# Reading a minibinder's interface with Mini-ribonuclease 3

Our target is Mini-ribonuclease 3 from Bacillota.

Target sequence: MIELKFPNLTRVNPDELSPAVWAYIGDAVYELFVRHQLVSDGTAKTQQLHKKAIARVRASYQADLVRRLEPLLSEREQEIVRRGRNVKSGHVPSGSDVLTYRYSTAFEALLGYLYLSGSLDRLEEILELVGAAHEGANDVKG

Starting minibinder: SKAEARAEALKDTKAFLGKLRYKKGRLLDFADANGNPSEQLKAAMAAQLKGVLNRYFDFVENTALSEDDKAYMKNEGQKLFDEFLKALQ

Modelled complex:
């Protein structure tokens, strides 16, 4: 298990933050995981890293991930997902699937909440399930 | 074929442009939740989106797209960033 430690940062209580802040943090957490996973899998060329990372961080894929995770989540985590899903979505492009956008926000809010709360063992468990889904999707598509 | 490579490059570039659009929306939702963000926070948010835009520019330049298509797709990314700056005002 890799423990993320950043110097000079005070732990915050995410229950005092809005779900939009959870998603803001979760976006970075998930991007780091995806990029690290791709490098660990042997992808070394920058063009391929960008292409593969985009597929994994795409809102429709994140929405699918959180829906598949939901039965495996605690009641608390399901509430976090619901609150993330209910973040005001005033900036979804016209004609885009608003529901997909909201579920992708919920996925990132879950990861951000777990990171901010210091629930790093649980965050790792969730990311392991996500990583397995990445392998399954590649095998089916490929 | 060269035509197939260009079609794939266009598809991949549109996907990256979609990521830029998504990040723009997320940052604006964050700004809305923050209320009246300070000028320092606005600058930090703009720097974050600019970083994504710069990686998008680098990606576009290294595709099989024609020079005209590269210029077009870069401009589409720039428009999103300009829209973001306007929305922060």
């Amino acid at each position: 298990m890799i423990e993320l430690k950043f110097p000079n940062l005070t732990r915050v209580n995410p229950d005092e933050l809005s779900p939009a802040v959870w998603a803001y943090i979760g976006d970075a957490v998930y991007e780091l995981f995806v990029r690290h996973q791709l490098v660990s899998d042997g992808t070394a060329k920058t063009q391929q890293l960008h292409k593969k990372a985009i597929a994994r961080v795409r809102a429709s894929y994140q929405a699918d991930l959180v829906r598949r995770l939901e039965p495996l989540l605690s009641e608390r985590e399901q509430e976090i997902v619901r609150r993330g899903r209910n973040v005001k979505s005033g900036h979804v492009p016209s004609g885009s699937d608003v529901l997909t956008y909201r579920y992708s926000t919920a996925f990132e809010a879950l990861l951000g909440y777990l990171y901010l709360s210091g629930s790093l063992d649980r965050l790792e468990e969730i990311l392991e399930l996500v990583g397995a889904a990445h392998e399954g999707a590649n095998d089916v598509k490929g | 074929s060269k035509a197939e490579a260009r079609a794939e490059a266009l598809k991949d570039t549109k996907a990256f442009l979609g990521k830029l659009r998504y990040k723009k929306g997320r940052l604006l939702d964050f700004a809305d939740a923050n209320g009246n963000p300070s000028e320092q926070l606005k600058a930090a948010m703009a720097a974050q989106l600019k970083g994504v835009l710069n990686r998008y520019f680098d990606f576009v330049e290294n595709t099989a797209l024609s020079e005209d298509d590269k210029a077009y797709m870069k401009n589409e990314g720039q428009k999103l960033f300009d829209e973001f700056l306007k929305a922060l005002q």

Every structure and effect here comes from making and comparing computer predictions, and none is measured.

## The two binder helices

We begin with R55E, in the binder's second helix, and computed binding goes up sharply. Arg55 rests against the target's His50, but its positive charge sits near the target's Arg35. Glutamate keeps the histidine contact and forms a salt bridge with that arginine, so relief of charge repulsion is a likely explanation. This candidate becomes the reference, the best design so far, on which we build and against which we compare.

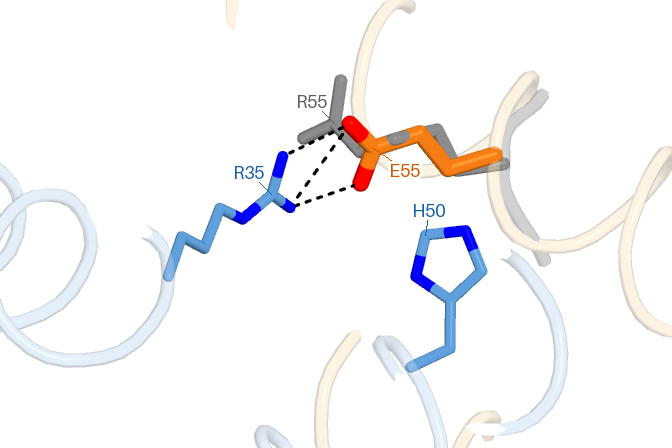
R55E beside the target's Arg35 and His50, with the old side chain gray, the new one orange and target residues blue. Here and below, any dashes link polar atoms that lie close in one sampled model; the text goes by what most predictions agree on, which may be fewer bonds.

One turn along comes F59S, and predicted binding is far weaker. The binder's Phe59 lies against the target's Gln47 and His50, a surface that serine is probably too small to cover. The candidate has no reliable placement, so we cannot read its contacts.

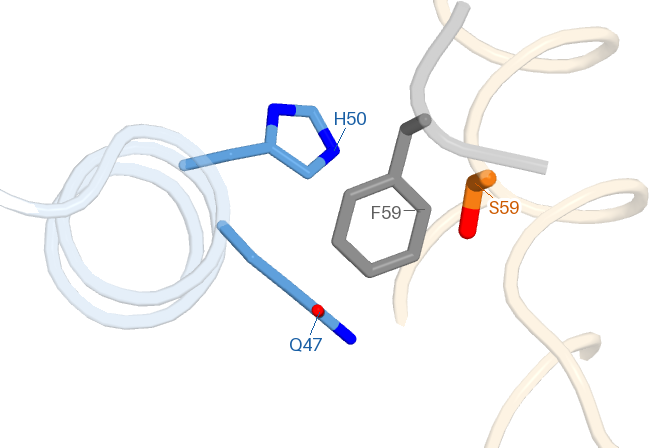
F59S with the target's Gln47 and His50.

Now take F16H, R26Y and F30V together, all in the first helix. This candidate ranks far worse. In the reference, Phe16 meets the target's His50 and Ile54, Arg26 pairs with its Glu108, and Phe30 covers its Val21 and Tyr24. The new arrangement is uncertain, and we cannot divide the loss among three simultaneous replacements.

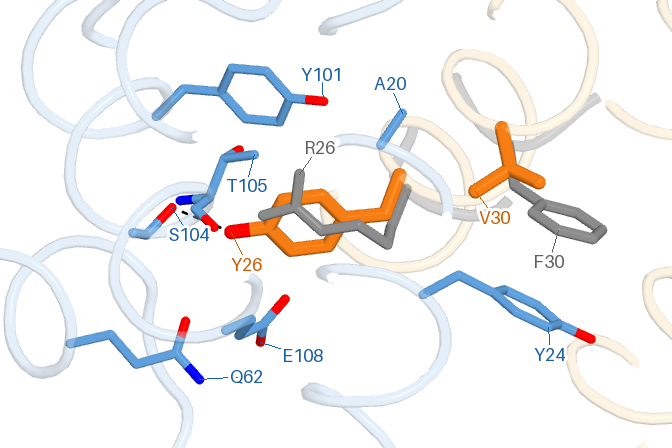
R26Y and F30V among target residues including Tyr24, Tyr101 and Glu108.

With K19G, also in the first helix, computed binding goes down. Although near the target's positive Arg35, Lys19 forms a salt bridge with its Glu31 and leans on its Val57. Glycine holds no lasting contact, and the binder's Arg26 also loses hydrogen bonds. These losses seem to outweigh any relief from repulsion.

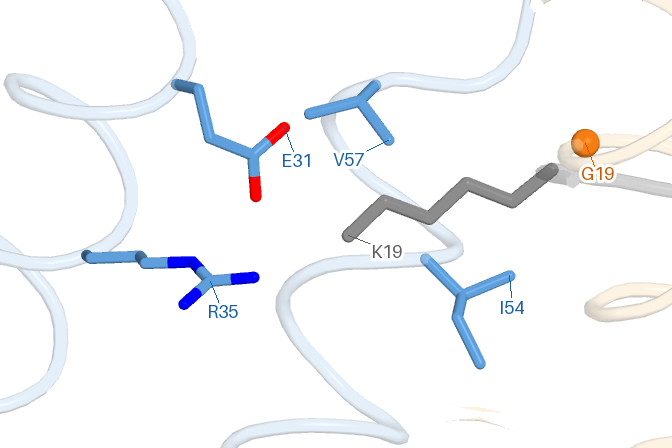
K19G with the target's Glu31, Arg35, Ile54 and Val57.

Two residues on, R21W makes a far poorer predicted binder. The binder's Arg21 touches Pro93 in a target loop. Perhaps a broad, rigid ring fits badly there, but the modelled complex is too uncertain to tell us.

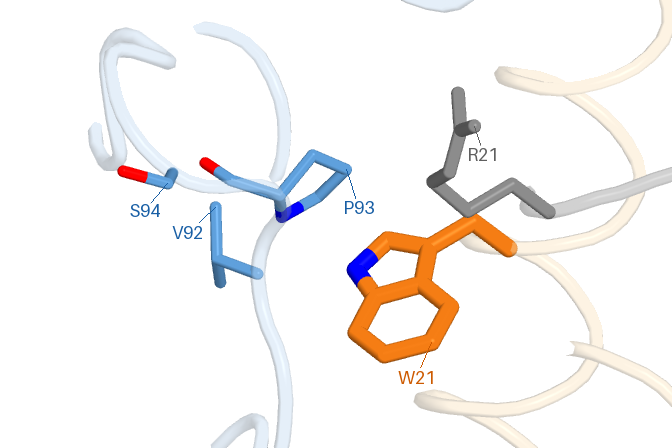
R21W beside the target's Val92, Pro93 and Ser94.

The next candidate combines R26Y, D29L and F59L across both helices, and is predicted to bind much worse. It removes the charge that pairs with the target's Glu108, the aspartate that hydrogen-bonds to its Ser89 and Tyr101, and the ring against its Gln47 and His50. No dependable pose emerges. Both triple replacements so far contain R26Y, which makes it a suspect, though neither isolates it.

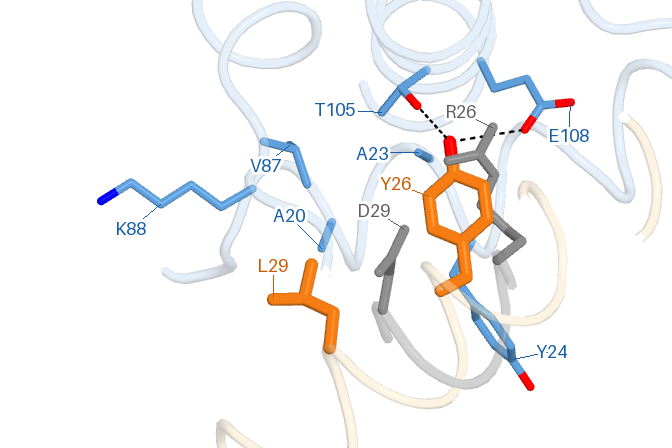
R26Y and D29L with target residues including Tyr24, Lys88 and Glu108.

## Along the target's helices

What about K23N, in the binder's first helix? Predicted binding is much weaker. Lys23 makes salt bridges to two target acids, Asp27 and Glu31, whereas the shorter, neutral asparagine only grazes the first. The binder's Asp29 finds new loop contacts, but these apparently cannot make up for the missing charge.

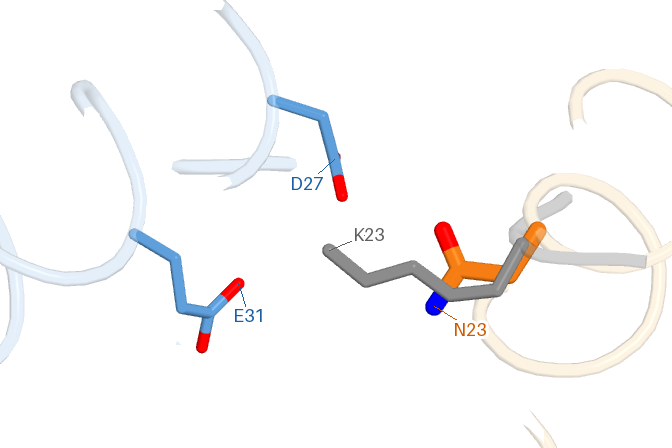
K23N facing the target's Asp27 and Glu31.

Back on the second helix, F59M ranks worse. Methionine preserves the backbone hydrogen bond to the target's Gln47 and still lies against its His50, but no longer packs against the glutamine. The penalty is milder than with serine, suggesting that a flexible hydrophobic chain does part of the ring's job.

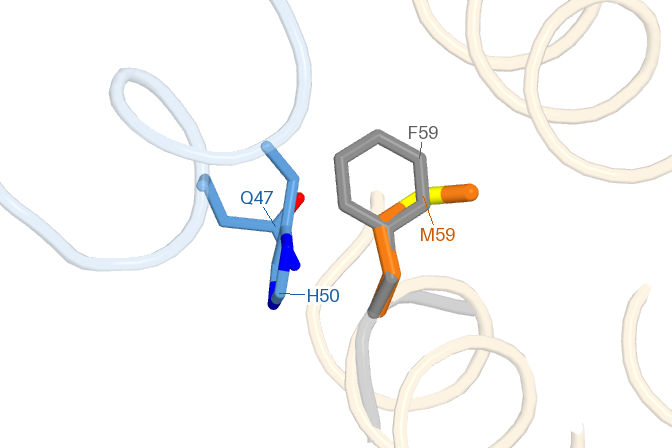
F59M with the target's Gln47 and His50.

When we make F16L in the first helix, computed binding goes down steeply. Phe16 spans the target's His50 and Ile54, while leucine reaches only the isoleucine. Both side chains are hydrophobic, so the ring's reach and flat face are probably what matter.

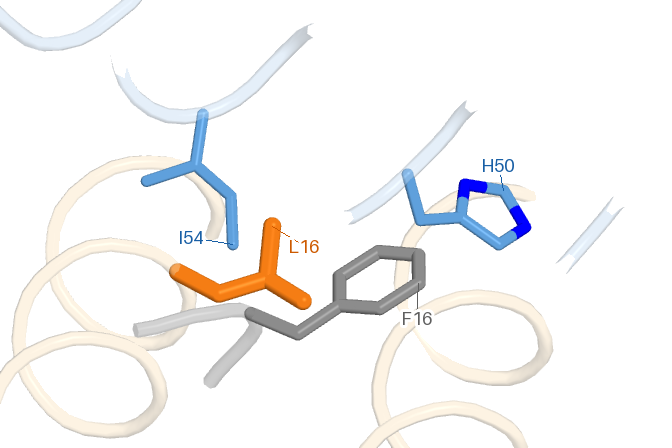
F16L beside the target's His50 and Ile54.

Q48M, in the second helix, gives a poorer predicted binder. Gln48 hydrogen-bonds to the target's Tyr24, and methionine simply rests against it. The two side chains are similar in size, which points to the polar bond as the useful feature.

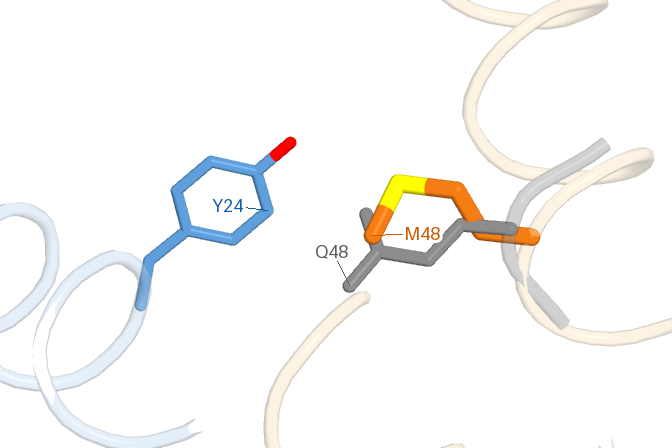
Q48M with the target's Tyr24.

We return to the first helix for K23V, which ranks far worse. Valine is short and uncharged, so it cannot reproduce lysine's salt bridges to the target's Asp27 and Glu31. Its actual contacts are unresolved, but valine and asparagine together suggest that this acidic patch needs a positive partner.

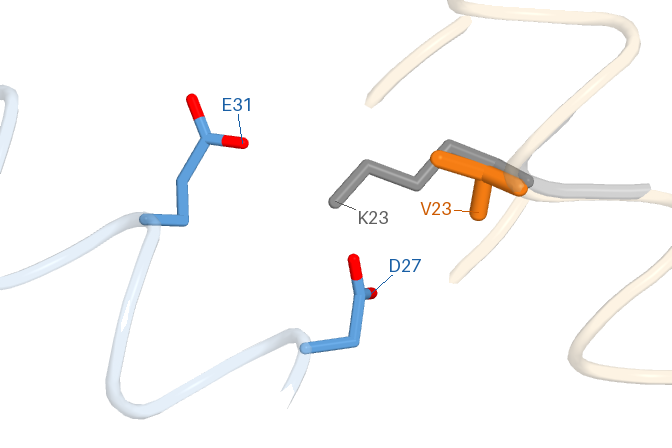
K23V laid onto the reference's pose, near the target's Asp27 and Glu31.

## Around the target's Pro93 loop and Tyr101

Further along the first helix, the D29N candidate is predicted to bind worse. Asp29 hydrogen-bonds to the target's Ser89 and Tyr101. Asparagine keeps the tyrosine bond but trades the serine for the target's Gly90 backbone and His91, while the binder's Arg26 loses a hydrogen bond to that same tyrosine. The negative charge may help organize this network.

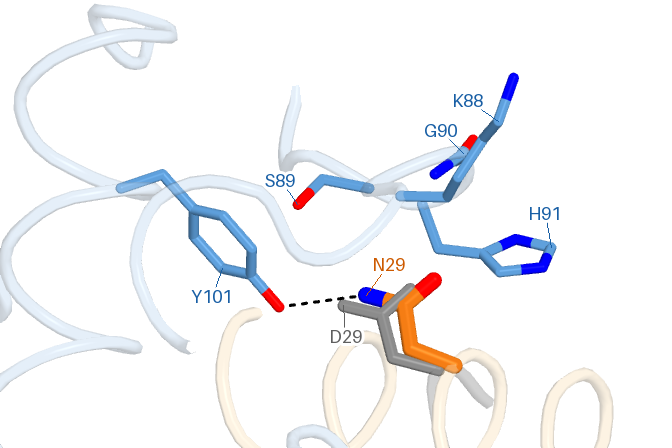
D29N with the target's Ser89, Gly90, His91 and Tyr101.

Next is R21D, and predicted binding is far stronger. Aspartate retains arginine's contact with the target's Pro93 and adds hydrogen bonds to both the backbone and side chain of its Ser94. The binder's Arg26 also settles against the target's Tyr24 and Asp27. A short hydrogen-bond acceptor seems to suit this loop better than arginine or tryptophan. This is our new reference, carrying R55E and R21D.

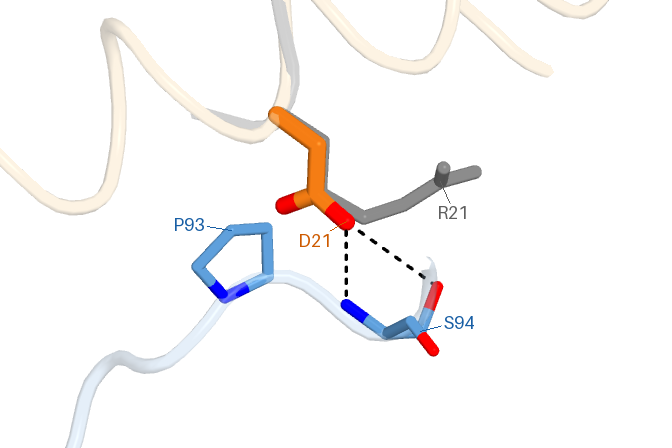
R21D beside the target's Pro93 and Ser94.

With R26K, on the same helix, the candidate ranks worse. Lysine maintains the salt bridge to the target's Glu108, but gives up arginine's contacts with its Ala23, Tyr24, Asp27 and Thr105. Charge alone therefore looks insufficient: arginine's broad, flat tip can pack and donate several hydrogen bonds at once.

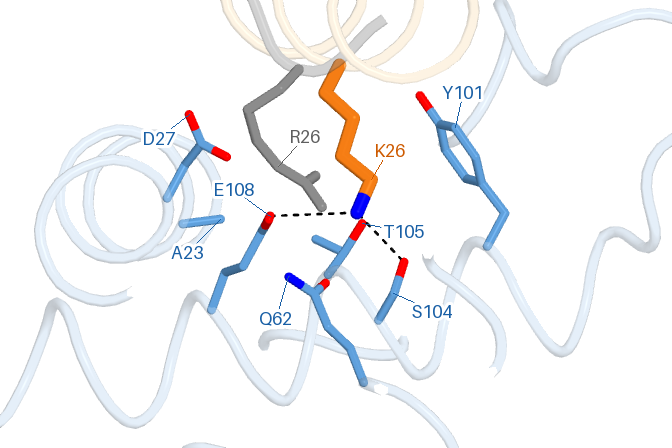
R26K among the target's Ala23, Asp27, Tyr101, Thr105 and Glu108.

Now G25A, L27I and N34Q arrive together in the first helix, and computed binding goes up. Ala25 keeps glycine's backbone hydrogen bond to the target's Tyr101 and nestles against that residue and the target's His91 and Pro93. Ile27 only brushes the target's Tyr24, where leucine packs, and Gln34 gains a glancing contact with its Val21. Alanine's added packing and preference for helices offer a plausible explanation, but no candidate tests it alone. All three replacements pass into the reference.

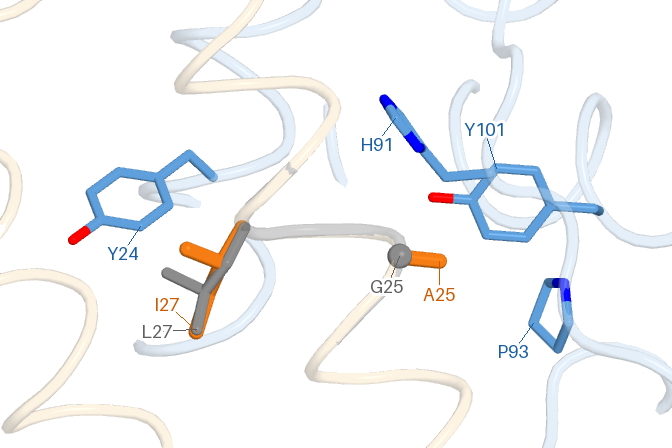
G25A and L27I with the target's Tyr24, His91, Pro93 and Tyr101.

## The target's surface from Val21 to Arg35

On the second helix, E55D leaves predicted binding about the same. The shorter aspartate still touches the target's His50 but loses the salt bridge to its Arg35. That suggests the earlier gain here owes more to removing arginine than to forming the bridge. The reference keeps glutamate.

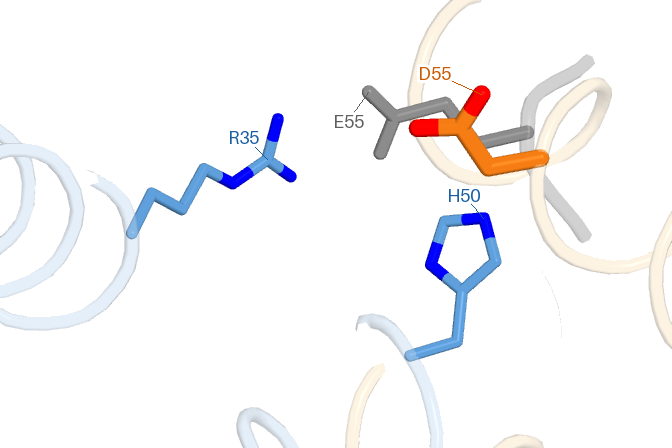
E55D beside the target's Arg35 and His50.

F30A, in the first helix, ranks roughly level with the reference. Alanine loses the target's Val21 but still meets its Tyr24, against which the binder's Ile27 now packs, perhaps in compensation. So this ring appears dispensable, although we do not carry the replacement forward.

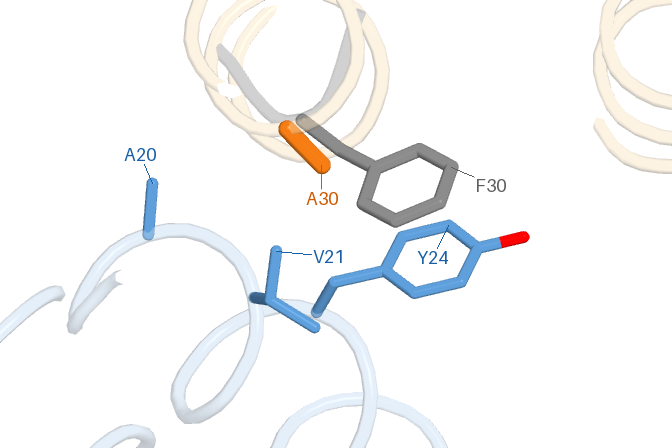
F30A with the target's Ala20, Val21 and Tyr24.

Combining K23N, R26L and Q34I in that helix gives a much poorer predicted binder. Asn23 loses the salt bridges to the target's Asp27 and Glu31. Leu26 retains some packing but forfeits the bonds to the target's Tyr101, Ser104, Thr105 and Glu108. Ile34, like glutamine, hardly reaches the target's Val21. Since K23N alone is very costly in an earlier reference, we cannot say how much the other two add.

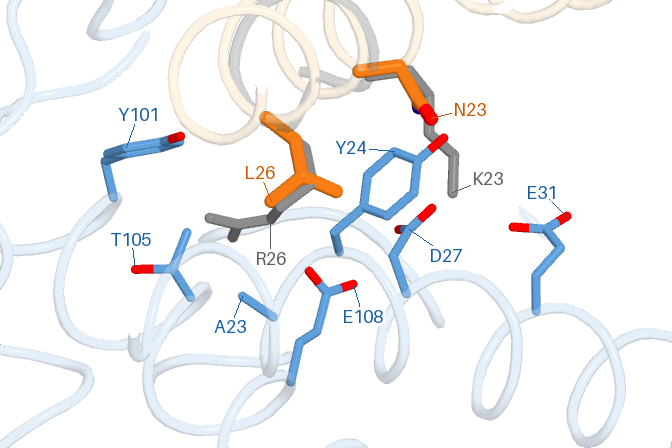
R26L and K23N with target residues including Asp27, Glu31, Tyr101 and Glu108.

## The whole interface

The best design overall carries R21D, G25A, L27I, N34Q and R55E. It is predicted to bind far better than the start, with a confidently modelled interface.

Final sequence: SKAEARAEALKDTKAFLGKLDYKKARILDFADAQGNPSEQLKAAMAAQLKGVLNEYFDFVENTALSEDDKAYMKNEGQKLFDEFLKALQ

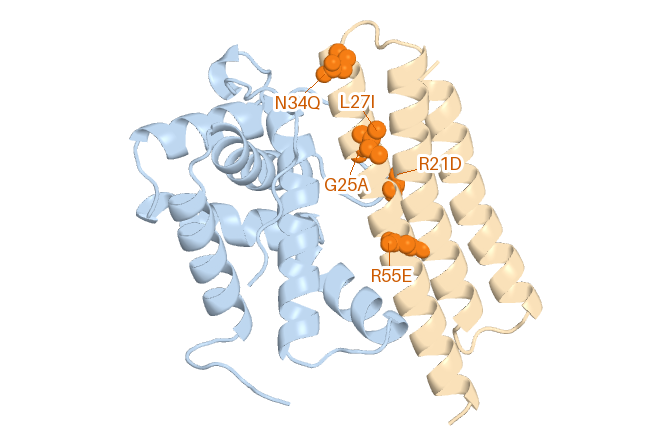
The final complex, with the target pale blue, the binder pale orange and side chains that differ from the start as orange spheres.

So what does this target want? At its acidic residues, the predictions favor long, positive binder side chains: Lys19 and Lys23 for the patch formed by the target's Asp27 and Glu31, and Arg26, in preference to lysine, for its Glu108 and neighbors. Around the target's His50, they favor the aromatic rings of binder Phe16 and Phe59, while binder position 30 tolerates alanine.

Toward the target's loop, they favor aspartates at binder positions 21 and 29, and possibly alanine at 25, supported only as part of a group. Binder position 48 does better with glutamine's hydrogen bond, and position 55 accepts either acidic residue.

The predictions argue against arginine at binder position 55, tryptophan at 21, smaller side chains at 16 and 59, and any replacement that strips the positive charges from the target's acidic surface.